# Fitting a nanobody to a helix and its neighbouring strands

Where a helix lies beside β-strands, a protein surface can mix greasy side chains, charges and backbone groups within a small area. A binder must cover the nonpolar parts while compensating any polar group it takes out of water. Our example is the GTP-dependent dephospho-CoA kinase of Methanospirillum hungatei JF-1, approached by a 126-residue nanobody with three binding loops, CDR1, CDR2 and CDR3.

Target sequence: MRILPARHRQLFKEPFGTLFHSFEEVLKFLPGKTVFSVGDVVTANLLRAGRPPEVAIVDGHTMRQPYPGVNIPEYHQLLVKNPAGGLTEDLIDATQIAASRQGTVIQVEGEEDLAVVPLAMHAPLGTVILYGQPGEGVVLLSITPAMKKRAEELFTCFEEVSTPTAREVFNI

Starting nanobody: EVQLVESGGGLVQPGGSLRLSCAASGRPIDFLTMAWYRQAPGKGRELVAGISVLNRTNYADSVKGRFTISRDNAKNTLYLQMNSLRPEDTAVYYCAAGPRVTTDGEPYPESEFDYWGQGTLVTVSS

Structure prediction before any mutation:
């Protein structure tokens, strides 16, 4: 598992992409694009708008069960565990598969929000990633070569932990 | 919704080889983690080999260097090549599959697999 050390958490408090204060504002950027979503609320909003994402990453904490539109039989399901404060190799691998094969929902047991980083690293150029910024709105991330490089840089902030838990190593 | 059918078991002499196949239907296997388990008479079922959705493989220590797990996504089929067979390899071999993504070096607990085959018997006897 890779842990985000406390000294780097400030880098992740600012939007990774362009912040919009309403979901309606992002809809004009979606025609002709491949769209990935991270988070239950943004995924539900895409489905209500009639624009299902090609990839969705959800944890189900906002809903008792997976959102029904995301579990359409044509979508492949991947299940992963991802404890808070980091990225498991399972989640990193799942983002690589989903980004390349698409038509996929990743159901996360744990926290899914940091998955935007490996998802951006693996997403095809020209993909739009949408994720929620709690209390602020929705972030739109356009995948360009520069944005993929930035995602890779953010990924280096995560440190591998082979034995101790994040609490034991980082006093969290 | 996924069905798994094993084949290729049989009687073989020590030092011999067999190739097991697991034909899958219902879903493409390229979105599944898959594994071979075995159960010898009077013993619990144990992991033999696993293969992740990225084709990363893991083997029980007792079979490393002798067995090879692989799959052909175009044929929707999982394989186990078994070489240098020993009497202790005698067991019913099961194919398993599930949507949970696992990484190299991670255990493949039985509870993580949703789909199981009926098994194929391998007997290694002189």
């Amino acid at each position: 598992m890779r842990i985000l050390p406390a000294r780097h958490r400030q880098l992740f408090k600012e939007p990774f992409g362009t912040l919009f204060h309403s979901f309606e504002e992002v809809l004009k950027f979606l025609p002709g694009k491949t769209v990935f979503s991270v988070g239950d609320v943004v995924t539900a909003n895409l489905l209500r708008a009639g624009r299902p994402p090609e990839v969705a990453i959800v944890d189900g904490h906002t809903m008792r069960q997976p959102y029904p539109g995301v579990n359409i039989p044509e979508y492949h399901q991947l299940l992963v565990k991802n404890p808070a404060g980091g990225l498991t190799e399972d989640l990193i691998d799942a983002t690589q598969i989903a980004a390349s094969r698409q038509g996929t929902v990743i159901q996360v047991e744990g926290e899914e929000d940091l998955a935007v980083v490996p998802l951006a690293m693996h997403a095809p150029l020209g993909t739009v990633i949408l994720y929620g910024q709690p209390g602020e709105g929705v972030v739109l991330l356009s995948i360009t070569p520069a944005m993929k490089k930035r995602a890779e840089e953010l990924f280096t902030c995560f440190e591998e932990v082979s034995t101790p838990t994040a609490r034991e190593v980082f006093n969290i | 919704e996924v069905q798994l059918v094993e084949s290729g078991g049989g009687l073989v002499q020590p030092g011999g080889s067999l190739r097991l196949s697991c034909a899958a239907s219902g879903r493409p296997i390229d979105f599944l983690t898959m594994a071979w388990y075995r159960q010898a008479p009077g013993k619990g079922r144990e992991l033999v080999a696993g293969i992740s959705v990225l084709n990363r493989t893991n083997y029980a220590d007792s079979v490393k260097g002798r067995f090879t797990i692989s799959r052909d996504n175009a044929k929707n089929t999982l394989y186990l090549q078994m070489n240098s067979l020993r009497p202790e390899d005698t067991a019913v071999y099961y194919c398993a599959a599930g949507p949970r993504v696992t990484t190299d070096g991670e255990p493949y607990p039985e509870s993580e697999f949703d789909y199981w085959g009926q098994g194929t018997l391998v007997t290694v006897s002189s």

All structures here are predicted, and each outcome is computed from them rather than measured. Residues are numbered sequentially, not by an antibody scheme. Each round mutates the incumbent, the best nanobody so far. We begin with a design that cannot be placed reliably on the target.

## The CDR3 loop

In round 1, bearing the p.Arg100Trp substitution, the nanobody is predicted to bind with about unchanged strength. A positive CDR3 side chain becomes a large aromatic one, but neither version docks convincingly, so there are no contacts to compare. Arg100 stays.

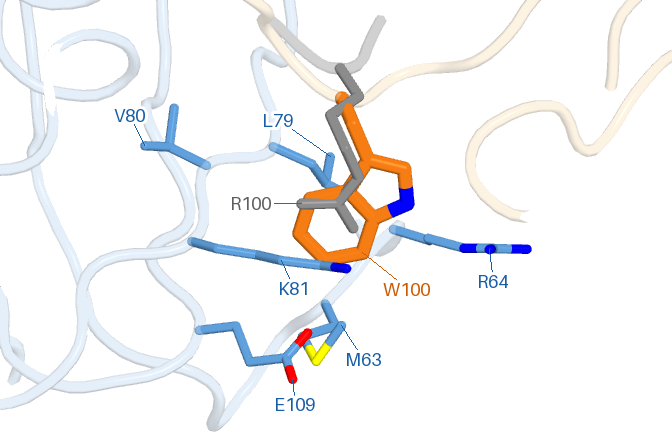
The p.Arg100Trp site, with the old side chain gray, the new one orange and target residues blue, including Leu79, Lys81 and Glu109. In every panel, a dashed line is a polar contact in that particular model; the description keeps to bonds found in a majority of the models.

Here is what p.Val101Thr does in round 2: it lowers predicted affinity. Threonine keeps valine's branched shape but replaces a methyl with a hydroxyl. With both poses uncertain, no contact explains the loss. Val101 stays.

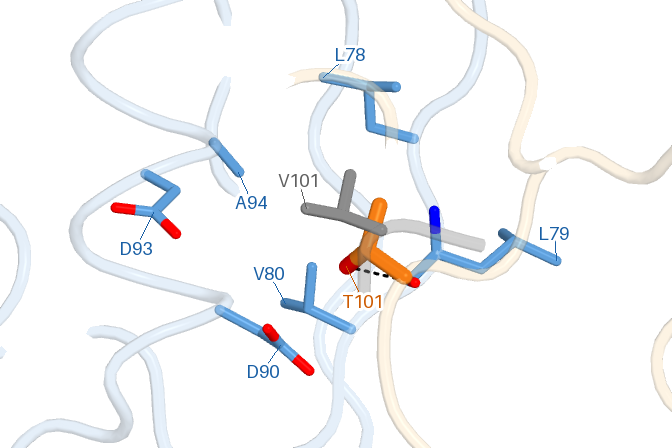
The p.Val101Thr site with target residues including Leu78, Val80 and Asp90.

In round 3, modelling suggests that upon p.Glu106Arg the nanobody gains affinity. This charge reversal gives a credible pose where there was none, with binder Arg106 lying against target Arg167. Like charges ordinarily repel, so that contact does not explain the gain. The mutant becomes the incumbent.

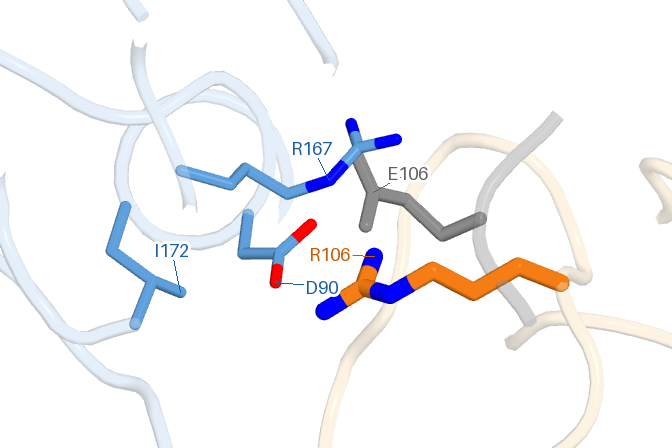
The p.Glu106Arg site with target Asp90, Arg167 and Ile172.

## CDR1 together with CDR3

In round 4, p.Phe31Tyr/p.Val101Leu makes predicted binding weaker. In the incumbent, CDR1 Phe31 rests against target His76, Ile97 and Arg101. Binder Val101 touches target Leu78, Val80 and Asp90, and pairs its backbone with that of target Leu79. The mutant has no dependable pose. Added bulk at either position may spoil the fit, but the effects cannot be separated, and both mutations are dropped.

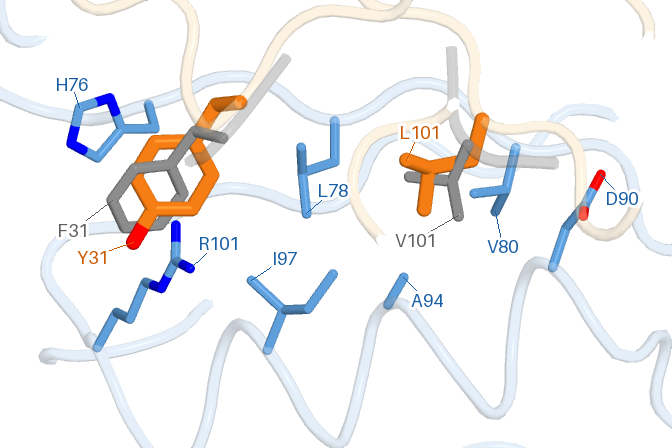
The p.Phe31Tyr/p.Val101Leu sites with target residues including His76, Leu78, Val80 and Ile97.

Relative to the incumbent, round 5's p.Phe31Tyr/p.Asp104Arg is expected to bind worse. The pose again becomes uncertain. Besides adding a hydroxyl to the ring of binder Phe31, this pair reverses the charge of binder Asp104, which forms a salt bridge with target Arg167. Tyrosine is common to both rounds but is never tested alone, so it remains only a suspect. Neither mutation is kept.

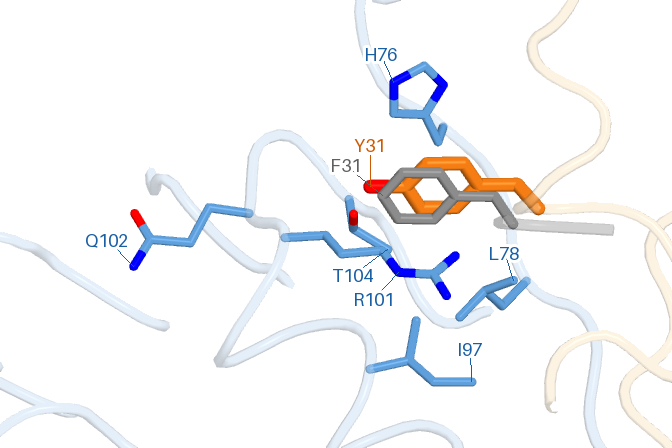
The p.Phe31Tyr site with target residues including His76, Leu78, Ile97 and Arg101.

## Along the target helix

In round 6, bearing p.Val53Pro in CDR2, the nanobody is predicted to bind far more strongly. Both valine and proline lean on Ile97 of the target helix. Elsewhere, binder Val101 gains contact with target Ile97 and leaves target Asp90, while binder Arg100 stops pressing against target Lys81. Proline restricts the backbone, so it may hold CDR2 in a shape that lets nonpolar surfaces meet more neatly. Pro53 is carried forward.

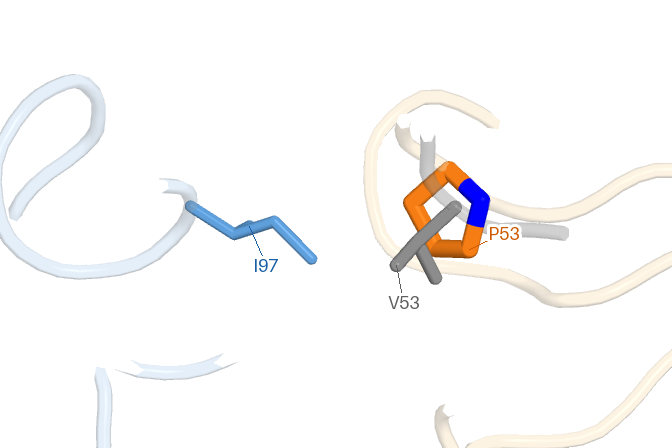
The p.Val53Pro site with target Ile97.

Here is what p.Thr103Ser does in round 7: it raises predicted affinity. The CDR3 threonine already touches target Glu89 and hydrogen-bonds to target Asp90 through both backbone and side chain. Serine keeps these interactions, adds hydrogen bonds to the backbone of both residues, and touches target Asp93. Losing the methyl plausibly lets the hydroxyl settle closer to the helix. Ser103 joins the incumbent.

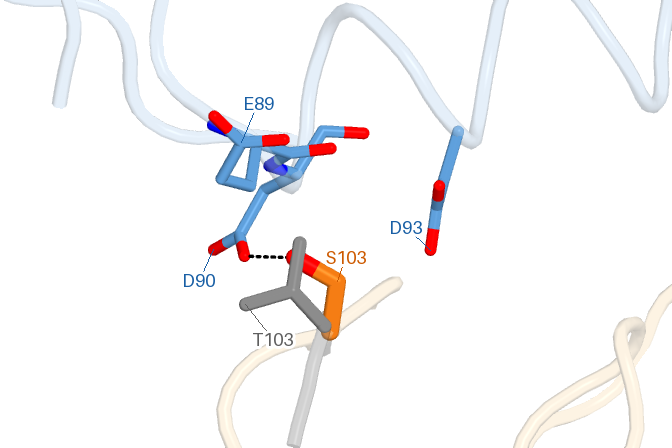
The p.Thr103Ser site with target Glu89, Asp90 and Asp93.

## Between strand and helix

In round 8, modelling suggests that upon p.Val101Thr the nanobody loses a great deal of affinity. Binder Val101 now sits among target Leu78, Val80 and Ile97, its backbone bonded to that of target Leu79. With threonine, no reliable placement remains. Since the two side chains are nearly the same size, the likely cause is the cost of burying a hydroxyl among hydrocarbons. Valine stays.

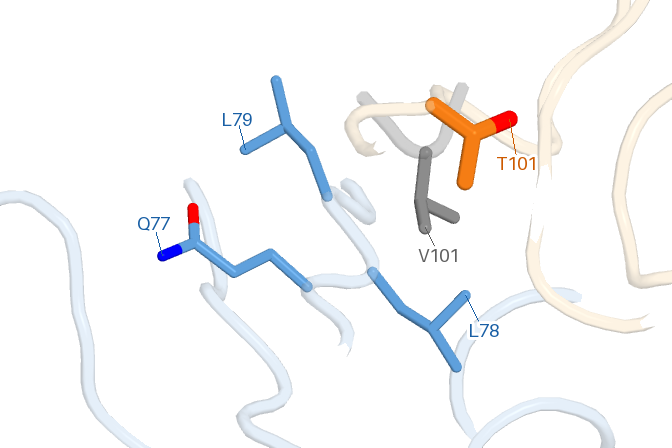
The p.Val101Thr site, with the old binder laid onto the new pose, beside target Gln77, Leu78 and Leu79.

## Around the rim

In round 9, p.Asp30Ser/p.Asn55Asp makes predicted binding slightly stronger. In CDR1, Ser30 keeps the backbone hydrogen bond to target Arg101 but loses aspartate's packing against it. CDR2 position 55 has no lasting contact before or after, and binder Arg100 comes near the like charge of target Lys81. These contacts do not explain the small gain. Both mutations are carried forward, with neither individually credited.

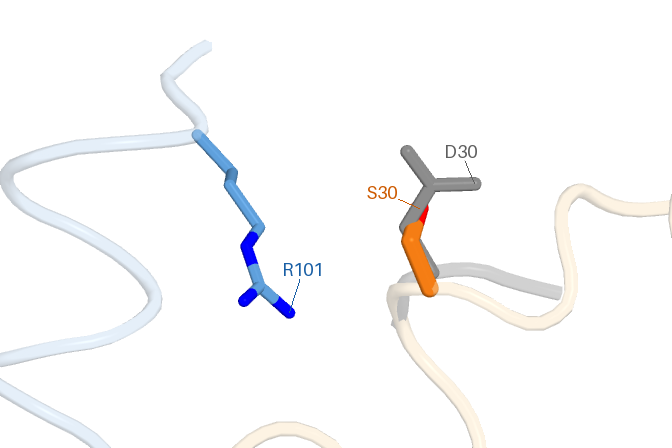
The p.Asp30Ser site with target Arg101.

Relative to the incumbent, round 10's p.Thr102Val is expected to bind about the same. Either side chain at this CDR3 position only grazes target Asp90, which may be why the hydroxyl is dispensable. Target Lys81 gains packing from binder Arg100 and a salt bridge from binder Glu112, without net benefit. Thr102 stays.

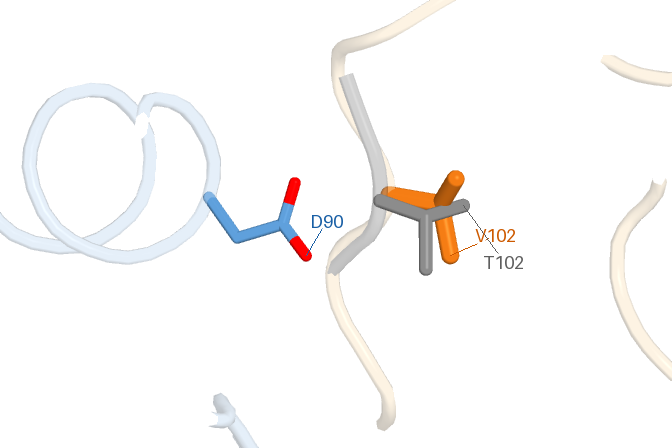
The p.Thr102Val site with target Asp90.

In round 11, bearing p.Pro109Arg, the nanobody is predicted to bind with roughly unchanged strength. Neither residue at this CDR3 position holds a contact with the target. Other contacts shift, with binder Val101 reaching target Ala94 and binder Phe31 leaving target Leu78, for example, but the incumbent stands.

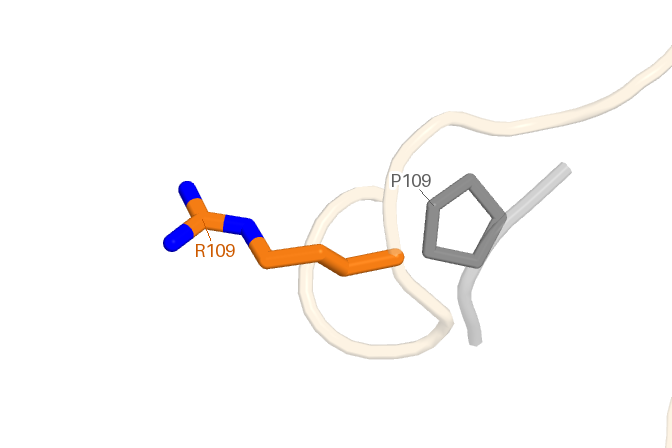
The p.Pro109Arg site, with no target residue close enough to draw.

## The target strands

Here is what p.Arg100Trp does in round 12: it lowers predicted affinity. Binder Arg100 lies on target Leu79 and forms a salt bridge with target Glu109, despite the nearby target Lys81. Tryptophan covers target Leu79, Val80 and Lys81, and packing grows elsewhere too, but apparently this does not repay the lost bridge. The same mutation is neutral in round 1, perhaps because there is no settled pose to disrupt. Arg100 stays.

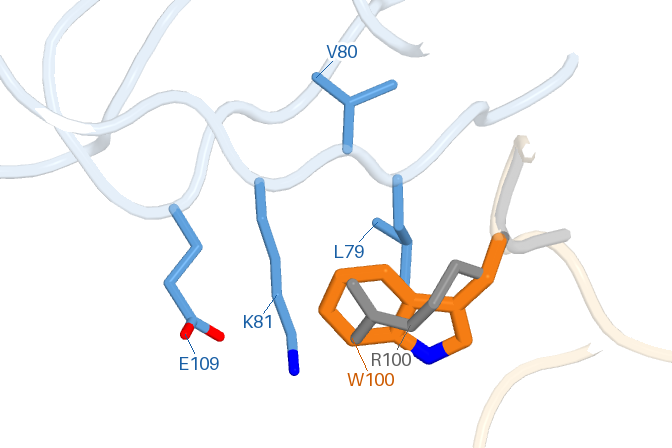
The p.Arg100Trp site with target Leu79, Val80, Lys81 and Glu109.

## The helix and the loop beyond it

In round 13, modelling suggests that upon p.Ser30Glu/p.Pro53Val the nanobody loses affinity. Binder position 30 trades its backbone hydrogen bond to target Arg101 for a salt bridge. Binder Val53 still touches target Ile97 but lacks the backbone hydrogen bond to target Arg101 that Pro53 makes in this incumbent. Round 6 points to the loss of proline as the likely cause, although glutamate's effect is not isolated. Both mutations are dropped.

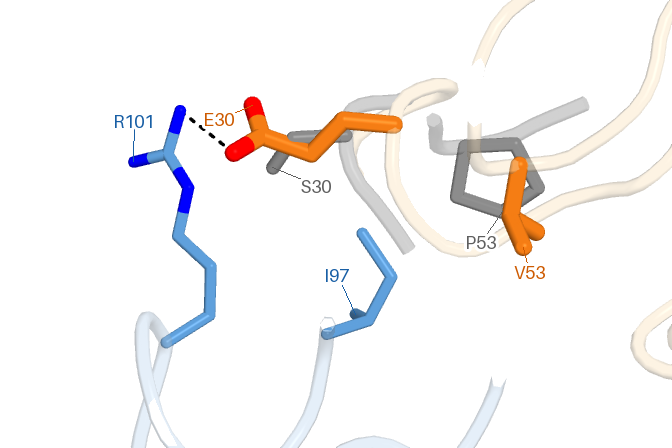
The p.Ser30Glu/p.Pro53Val sites with target Ile97 and Arg101.

In round 14, p.Arg56Ala makes predicted binding weaker. CDR2 Arg56 forms a salt bridge with target Asp93, whereas the short, neutral alanine makes no lasting contact. Binder Phe31 also slips off target Leu78. The charge pair seems to matter, and arginine is retained.

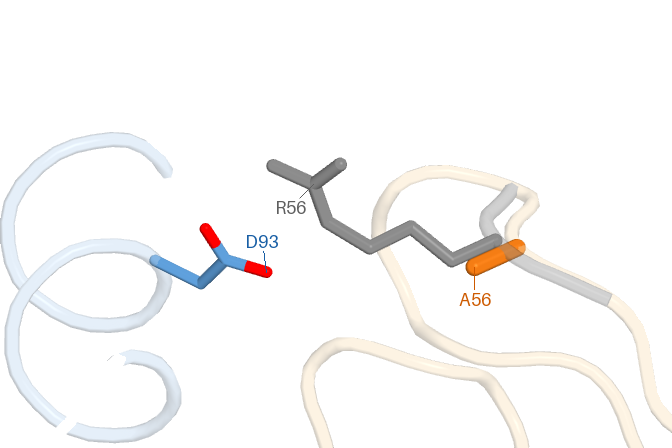
The p.Arg56Ala site with target Asp93.

Relative to the incumbent, round 15's p.Arg56His is expected to bind worse. Histidine, shorter than arginine and mostly uncharged at neutral pH, only brushes target Asp93. Binder Phe31 again leaves target Leu78, and binder Val101 leaves target Val80. Taken with alanine, this suggests that the position needs reach and positive charge. Arg56 stays.

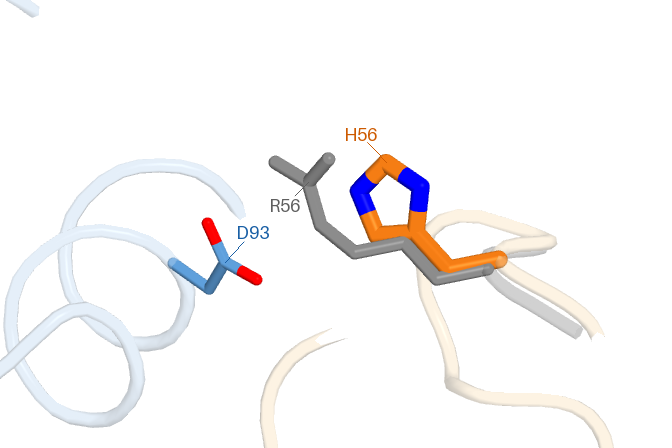
The p.Arg56His site with target Asp93.

## The whole interface

The best design carries p.Asp30Ser/p.Val53Pro/p.Asn55Asp/p.Thr103Ser/p.Glu106Arg. It has a confidently modelled interface and is predicted to bind far better than the start.

Final nanobody: EVQLVESGGGLVQPGGSLRLSCAASGRPISFLTMAWYRQAPGKGRELVAGISPLDRTNYADSVKGRFTISRDNAKNTLYLQMNSLRPEDTAVYYCAAGPRVTSDGRPYPESEFDYWGQGTLVTVSS

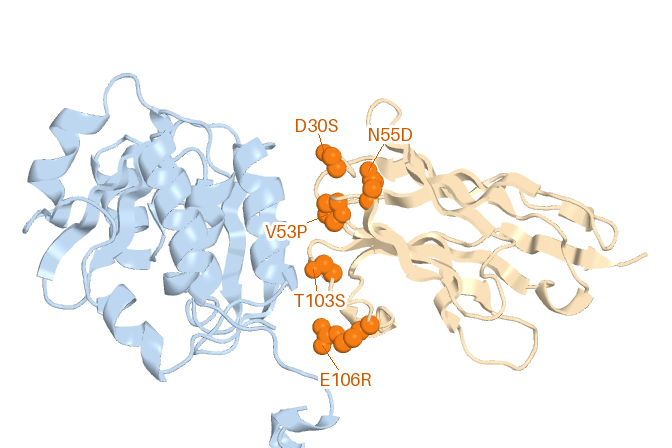
The final complex, with the target pale blue, the binder pale orange and side chains that differ from the start as orange spheres.

The predictions favor a nonpolar core with matched charges around it. Binder Pro99 and Val101 pair their backbones with that of target Leu79, and the valine side chain fits among target Leu78, Val80 and Ile97. In CDR1, the Phe31 ring lies against target His76, Leu78 and Arg101. In CDR2, a rigid Pro53 and its neighbour Leu54 cover target Ile97.

Around this core, the models favor a small hydroxyl side chain at binder position 103, beside target Glu89 and Asp90. They also favor arginines at binder positions 56, 100 and 106, which in the final complex pair with target Asp93, Glu109 and Asp90, respectively. Binder positions 102 and 109 appear indifferent to the changes tried.

The predictions argue against a hydroxyl at binder position 101, a return to valine at 53, a short neutral residue at 56, and trading the salt bridge at 100 for aromatic bulk. In the binder, Tyr31, Leu101, Arg104 and Glu30 also call for caution, although each is tested only alongside another mutation.